Biochemist: A tyrosine on one helix of Pal, the peptidoglycan-associated lipoprotein from Verrucomicrobiota, lies under several side chains of a designed nanobody. Numbering runs sequentially along each chain, without an antibody scheme.

The target is: MGEYALSDVDGLPADGDRSVVDPVYFAYDSSQVNPEEAGKVEKVAELLNKNKWQGVIVEGHTDERGSREYNLALGERRALAVRDYLISLGVDPSKIQTKSYGEEMPDNMGHDESAWRANRRAVFAMY

The starting binder is: QVQLQESGGGLVQAGGSLRLSCVASGRTISDDVMVWFRQAPGKERKFVAAIRGSWTNYAESVKGRFTISRDNAKNTVHLQMNSLKPEDTAVYYCHSLDLANWIHYWGKGTQVTVSS

Folding the sequences together gives this model.
């Protein structure tokens, strides 16, 4: 089985698999990876260490509250926190990319706490 | 005051073994991610091995030769290093990650020198 090629459709990695490990969820206005979420990051580290995967894109997201500029930065901070943990777990930094979508790609379009919780996340796109 | 103290380094011939220990004080490390890193002269620190609970992970260059373990009763993490090679020569650092507070702690390091 050869190396998977990513195809670039609309600026997203079309062939990246976001279903391998569930997202890391964050508290409001926080970029801290809580202990309950740590196992998700550890699973990604295991998968990358086995060399089946070329790498991971860690995609940071926020809920809608706050300015778009603030949320772009918060999404980046979330992605970087996950990257820092992956590096601490032994993942080669060259295998990790980060991207922030801020509030622009909600998983839930609602305007209440249940929607906001679903949107405060870092998503793993394995490739 | 949290402190990590490494010991067990030294000079050893290629093919030999060493056992490093890292004793923590000031907090209990049983729930932490404990990591060994190493740094050769003029190079960046590189990951060696990690342990959290029963989960372990190793750099490819040490897999099968090194074993990380912990003794929670003594608040200590060990690195058993077998089949040592000259390229294993480095300062070895113990590192603790407190997941609840996201705080990183570093030891002062212990020198390992492997002669050919």

What are the comparisons based on?

Structural biologist: All the structures and outcomes come from computation, and none is measured in an experiment. Each mutant is built on the running best and replaces it only if predicted to be better.

Biochemist: Binder T56, in CDR2, has no steady contact with Pal. What is the expected binding outcome of T to I at position 56?

Structural biologist: Probably unchanged binding. Isoleucine finds no steady partner either, which likely explains the indifference. The starting design stays.

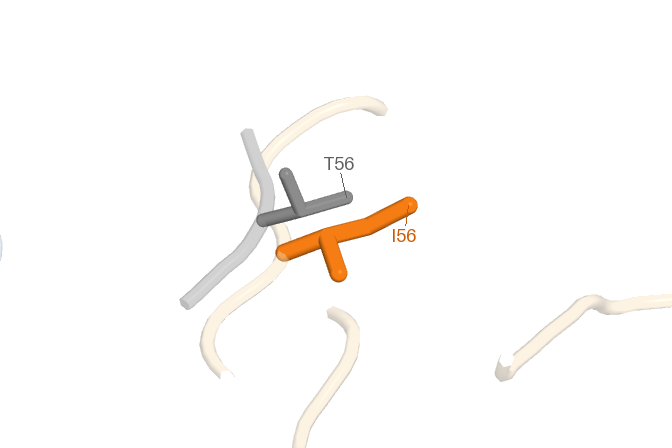
T to I at position 56, with the old side chain gray and the new one orange; target residues, blue in close-ups, are too distant to appear here. Each close-up shows one of several predicted models, with close polar atoms joined by dashes; some don't hold up in repeat predictions, and the text doesn't count them.

Biochemist: Binder R52 forms a salt bridge with target E42, while binder Y58 grazes target N49. How do R to Y at position 52 and Y to V at position 58 affect the thermodynamic favourability of binding?

Structural biologist: It is predicted to go down, and no reliable pose emerges. Losing the charge pair is a plausible cause, but the two substitutions cannot be separated.

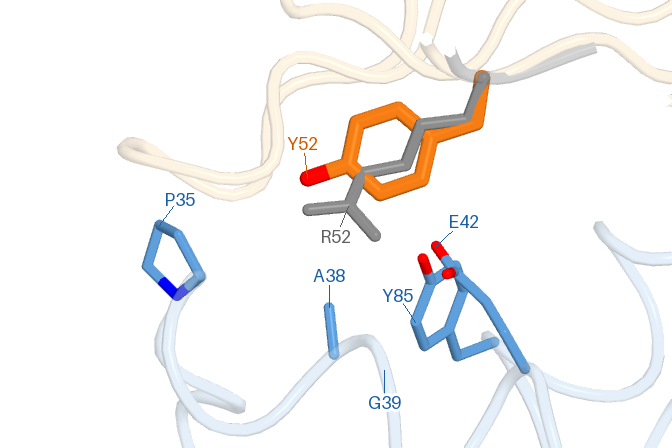
R to Y at position 52, laid onto the earlier pose beside target P35, A38, E42 and Y85.

Biochemist: In CDR3, L99 rests against target P35 and that tyrosine, Y85. Is G in its place, L to G at position 99, predicted to improve on the running best?

Structural biologist: No, a step backward. The binder's placement becomes uncertain. Glycine probably leaves both rings uncovered and makes the loop more flexible.

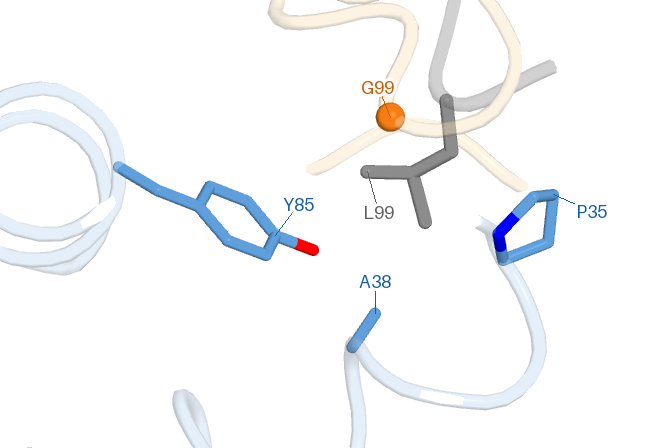
L to G at position 99, with target P35, A38 and Y85.

Biochemist: Binder V33, in CDR1, also touches target Y85. Could V to M at position 33 give a tighter hold?

Structural biologist: No, a looser hold is predicted. There is no dependable structure to inspect, though a long, flexible methionine may fit poorly where compact valine sits.

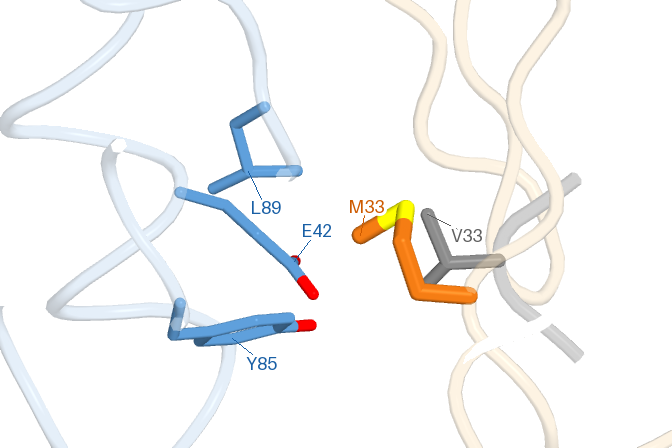
V to M at position 33, with target E42, Y85 and L89.

Biochemist: How is binding affected by a smaller change at that same Y85 contact, V to I at position 33?

Structural biologist: Negatively, in the prediction, and again the pose is unresolved. Even one extra carbon seems hard to accommodate in this design.

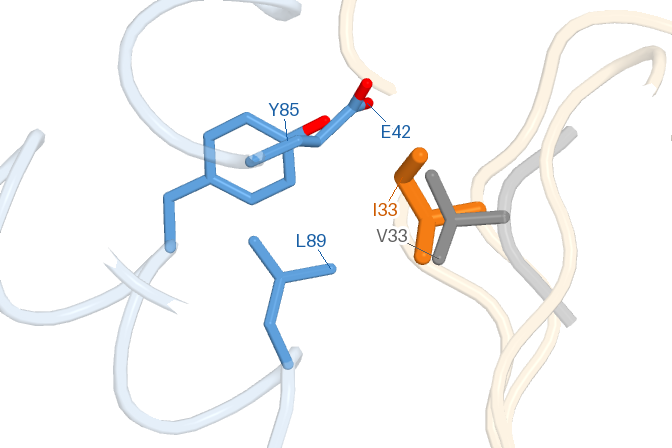
V to I at position 33, with target E42, Y85 and L89.

Biochemist: Binder L97, in CDR3, leans on target Y85 too. Does L to I at position 97 make the association less stable?

Structural biologist: No, the modelled association becomes far more stable, and this mutant is now the running best. Isoleucine still meets Y85, while hydrogen bonds from binder W55 to target E46 and binder H104 to target D84 disappear. Branching nearer the backbone might suit the loop, but the contacts do not explain the gain.

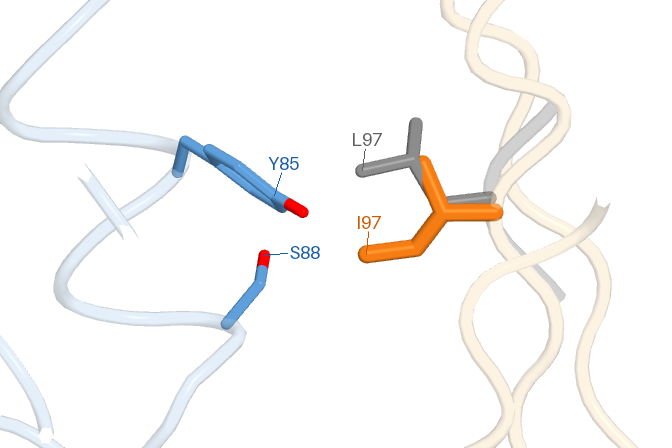
L to I at position 97, with target Y85 and S88.

Biochemist: Binder I97 now lies against target Y85, and the backbone of binder A100 hydrogen-bonds to target Q32. What is expected from I to L at position 97 together with A to P at position 100?

Structural biologist: Probably greatly diminished binding. Leucine keeps the Y85 contact, and proline keeps the Q32 bond while touching target P35. However, binder L99 shifts from P35 to target V33, and binder W102 loses its hydrogen bond to that valine's backbone. Undoing the previous gain likely contributes, and proline's share is unclear.

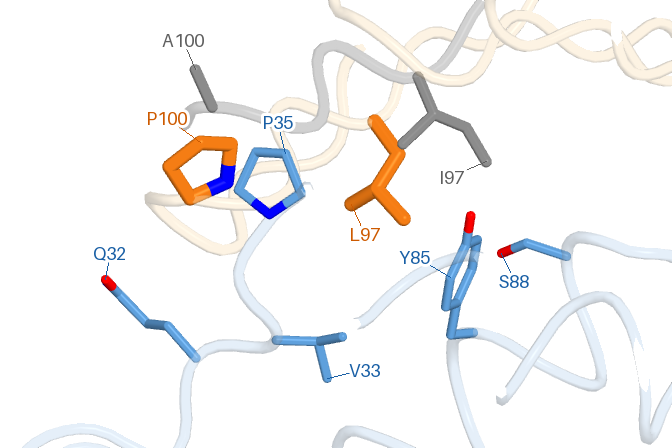
I to L at position 97 and A to P at position 100, with target Q32, V33, P35 and Y85.

Biochemist: Besides making that hydrogen bond, binder W102 covers target Q32, V33 and Y85. What does W to I at position 102 do to the favourability of binding?

Structural biologist: The computed favourability falls steeply, leaving no trustworthy pose. Isoleucine has neither the broad indole face nor its hydrogen-bond donor, and this patch probably uses both.

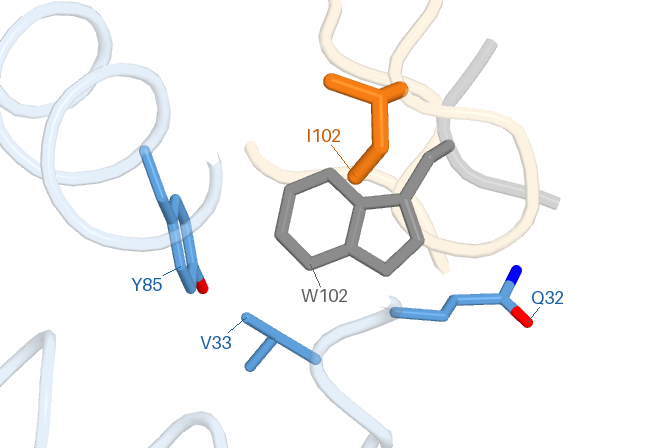
W to I at position 102, with target Q32, V33 and Y85.

Biochemist: In CDR2, W55 lies against target E42 and L89, and binder N57 hydrogen-bonds to the L89 backbone. Is the mutant with W to L at position 55 and N to Q at position 57 a predicted improvement?

Structural biologist: No, a long step backward, with the placement unsettled. Leucine removes an aromatic surface and glutamine may overreach the backbone partner, so either could be responsible.

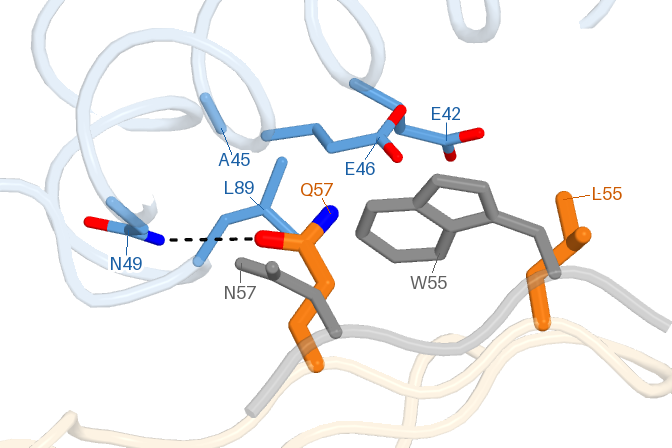
W to L at position 55 and N to Q at position 57, with target E42, E46, N49 and L89.

Biochemist: Binder N101, in CDR3, has no lasting contact with Pal. Could N to P at position 101 tighten the hold?

Structural biologist: No, the modelled hold is much looser. Proline makes no steady contact itself. Binder I97 reaches target S88, but binder A100 and W102 lose their links to target Q32, and binder N57 loses its bond to target L89. Proline's restricted backbone probably reshapes the loop and shifts the binder.

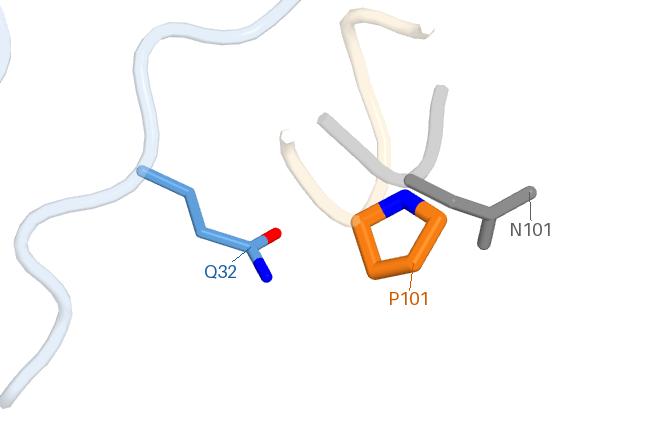
N to P at position 101, with target Q32.

Biochemist: Binder V33 still sits on target Y85. How is binding affected by V to L at position 33?

Structural biologist: Negatively, by the prediction. Leucine touches target L89 as well as Y85, so the contacts alone do not account for the decline. As with methionine and isoleucine, the extra bulk may be awkward in these surroundings.

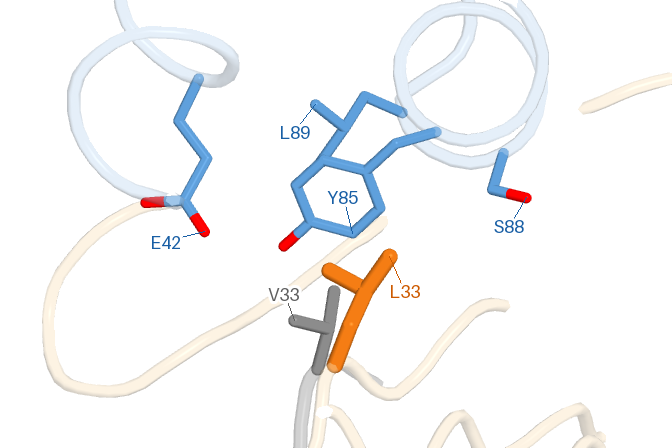
V to L at position 33, with target E42, Y85, S88 and L89.

Biochemist: Returning to the binder tryptophan against target E42 and L89, does W to T at position 55 destabilize the association?

Structural biologist: Yes, it is predicted to be far less stable, and no clear arrangement emerges. Small, polar threonine probably cannot span the surface between those residues.

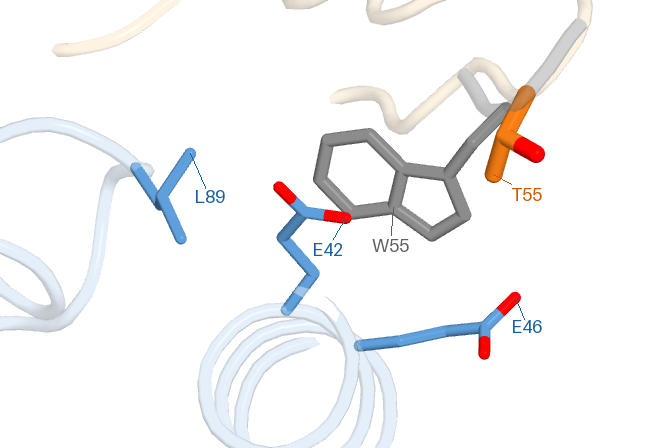
W to T at position 55, laid onto the earlier pose beside target E42, E46 and L89.

Biochemist: So the running best retains W55 on target E42 and L89, and its N101 has no steady partner. What is the expected outcome of W to F at position 55 with N to P at position 101?

Structural biologist: Probably improved binding, and both substitutions carry forward. Phenylalanine meets target E42, A45, E46 and L89, while proline just brushes target Q32. Binder V33 and A50 gain contact with L89, and binder W102 trades Q32 for target D84. Hydrogen bonds from binder A100 to Q32 and binder R52 to the target P35 backbone are lost.

Since the proline alone fares much worse, phenylalanine makes the difference in its presence, perhaps because a smaller ring seats better against the helix. Its effect without the proline is unknown.

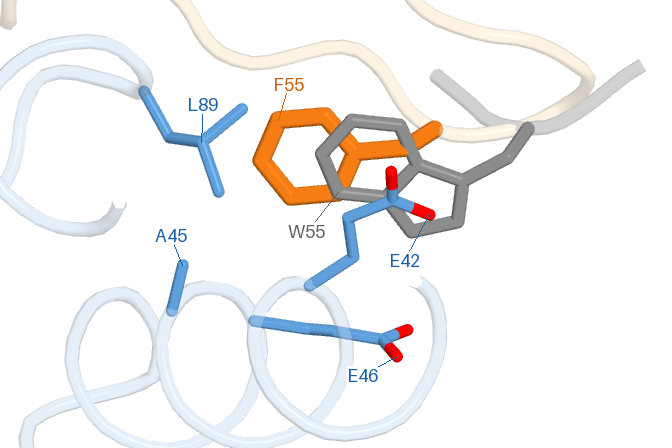
W to F at position 55, with target E42, A45, E46 and L89.

Biochemist: Binder V33 now touches both Y85 and L89 of the target. In this setting, how does V to L at position 33 affect the favourability of binding?

Structural biologist: The predicted favourability goes up, making this the running best. Leucine keeps both contacts and adds target S88. Binder A50 leaves L89, and binder R52 stops packing against target E42 but keeps the salt bridge. The same substitution is unfavourable before positions 55 and 101 change, so that pair probably alters the space available here.

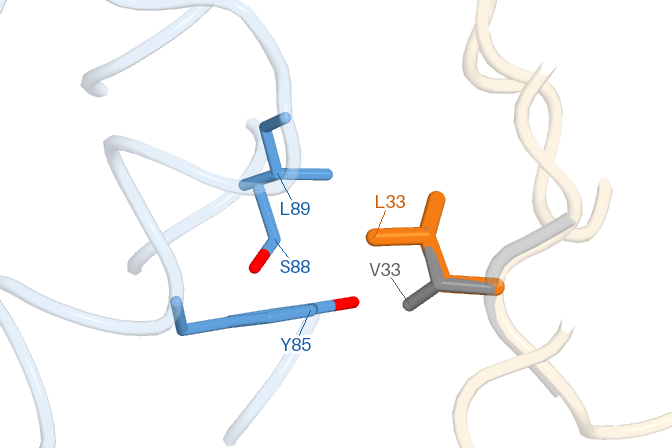
V to L at position 33, with target Y85, S88 and L89.

Biochemist: Binder L99 still covers target P35 and Y85. Is L to D at position 99 predicted to beat the running best?

Structural biologist: No, it falls far behind, without a credible pose. Aspartate would put a charge against largely nonpolar rings. Together with the glycine mutant, this suggests a need for hydrophobic bulk.

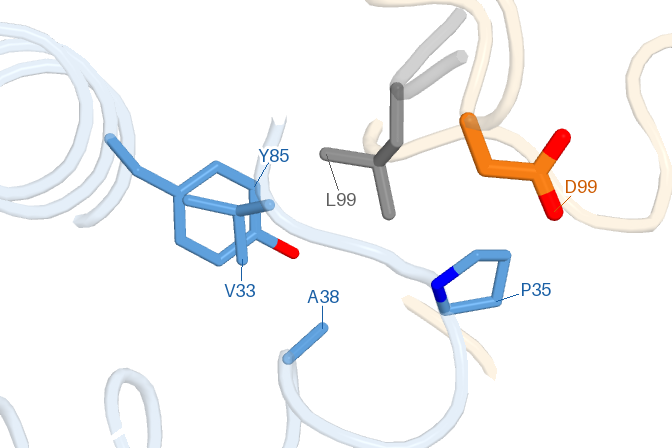
L to D at position 99, with target V33, P35, A38 and Y85.

Biochemist: Binder V35, in CDR1, only skims target S88, and binder R52 pairs with target E42. Could V to Y at position 35 with R to T at position 52 give a tighter hold?

Structural biologist: No, the expected hold is much looser, and the geometry is uncertain. Threonine cannot form the salt bridge, and tyrosine may crowd the interface, but neither effect is isolated.

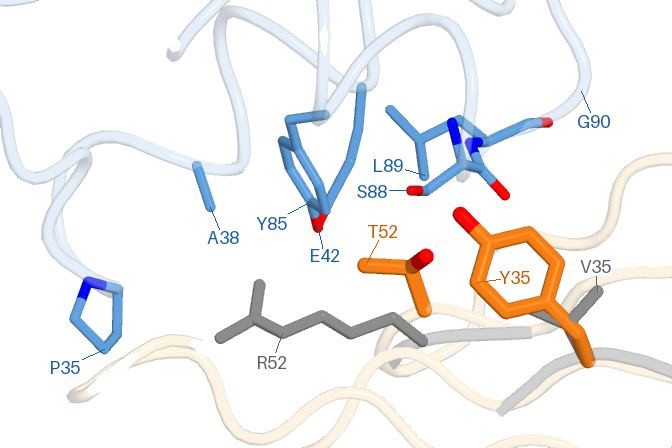
V to Y at position 35 and R to T at position 52, laid onto the earlier pose beside target E42, Y85, S88 and L89.

Biochemist: Which design comes out best overall?

Structural biologist: The one combining V to L at position 33, W to F at position 55, L to I at position 97 and N to P at position 101. It is predicted to bind far better than the start, with a confidently modelled interface.

Its sequence is: QVQLQESGGGLVQAGGSLRLSCVASGRTISDDLMVWFRQAPGKERKFVAAIRGSFTNYAESVKGRFTISRDNAKNTVHLQMNSLKPEDTAVYYCHSIDLAPWIHYWGKGTQVTVSS

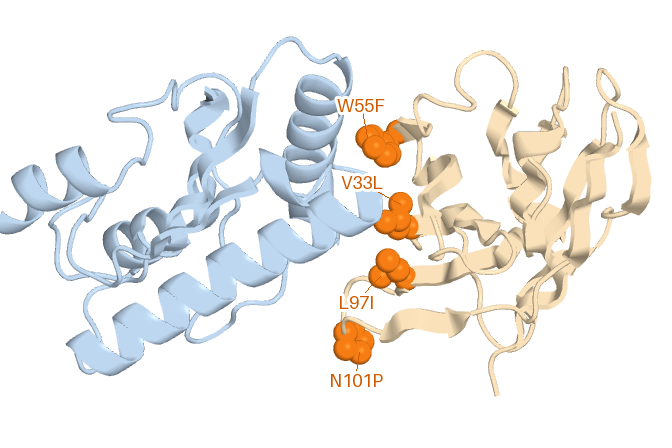
The whole final complex, with the target pale blue, the binder pale orange and the side chains that differ from the start as orange spheres.

Biochemist: What does this target want from a binder?

Structural biologist: The predictions favor hydrophobic cover for target Y85, supplied by binder L33, L99 and a large aromatic, W102. They also favor enclosing target L89 with binder L33, framework F47 and an aromatic at 55. Around that core, binder R52 offers a positive charge to target E42, and binder N57 hydrogen-bonds to target N49 and the L89 backbone, though neither is changed on its own.

Shape matters too. Isoleucine is preferred to leucine at binder position 97, while leucine at 33 helps only once F55 and P101 are present. The predictions argue against glycine or aspartate at 99, giving up the rings at 55 or 102, and introducing proline at 101 alone.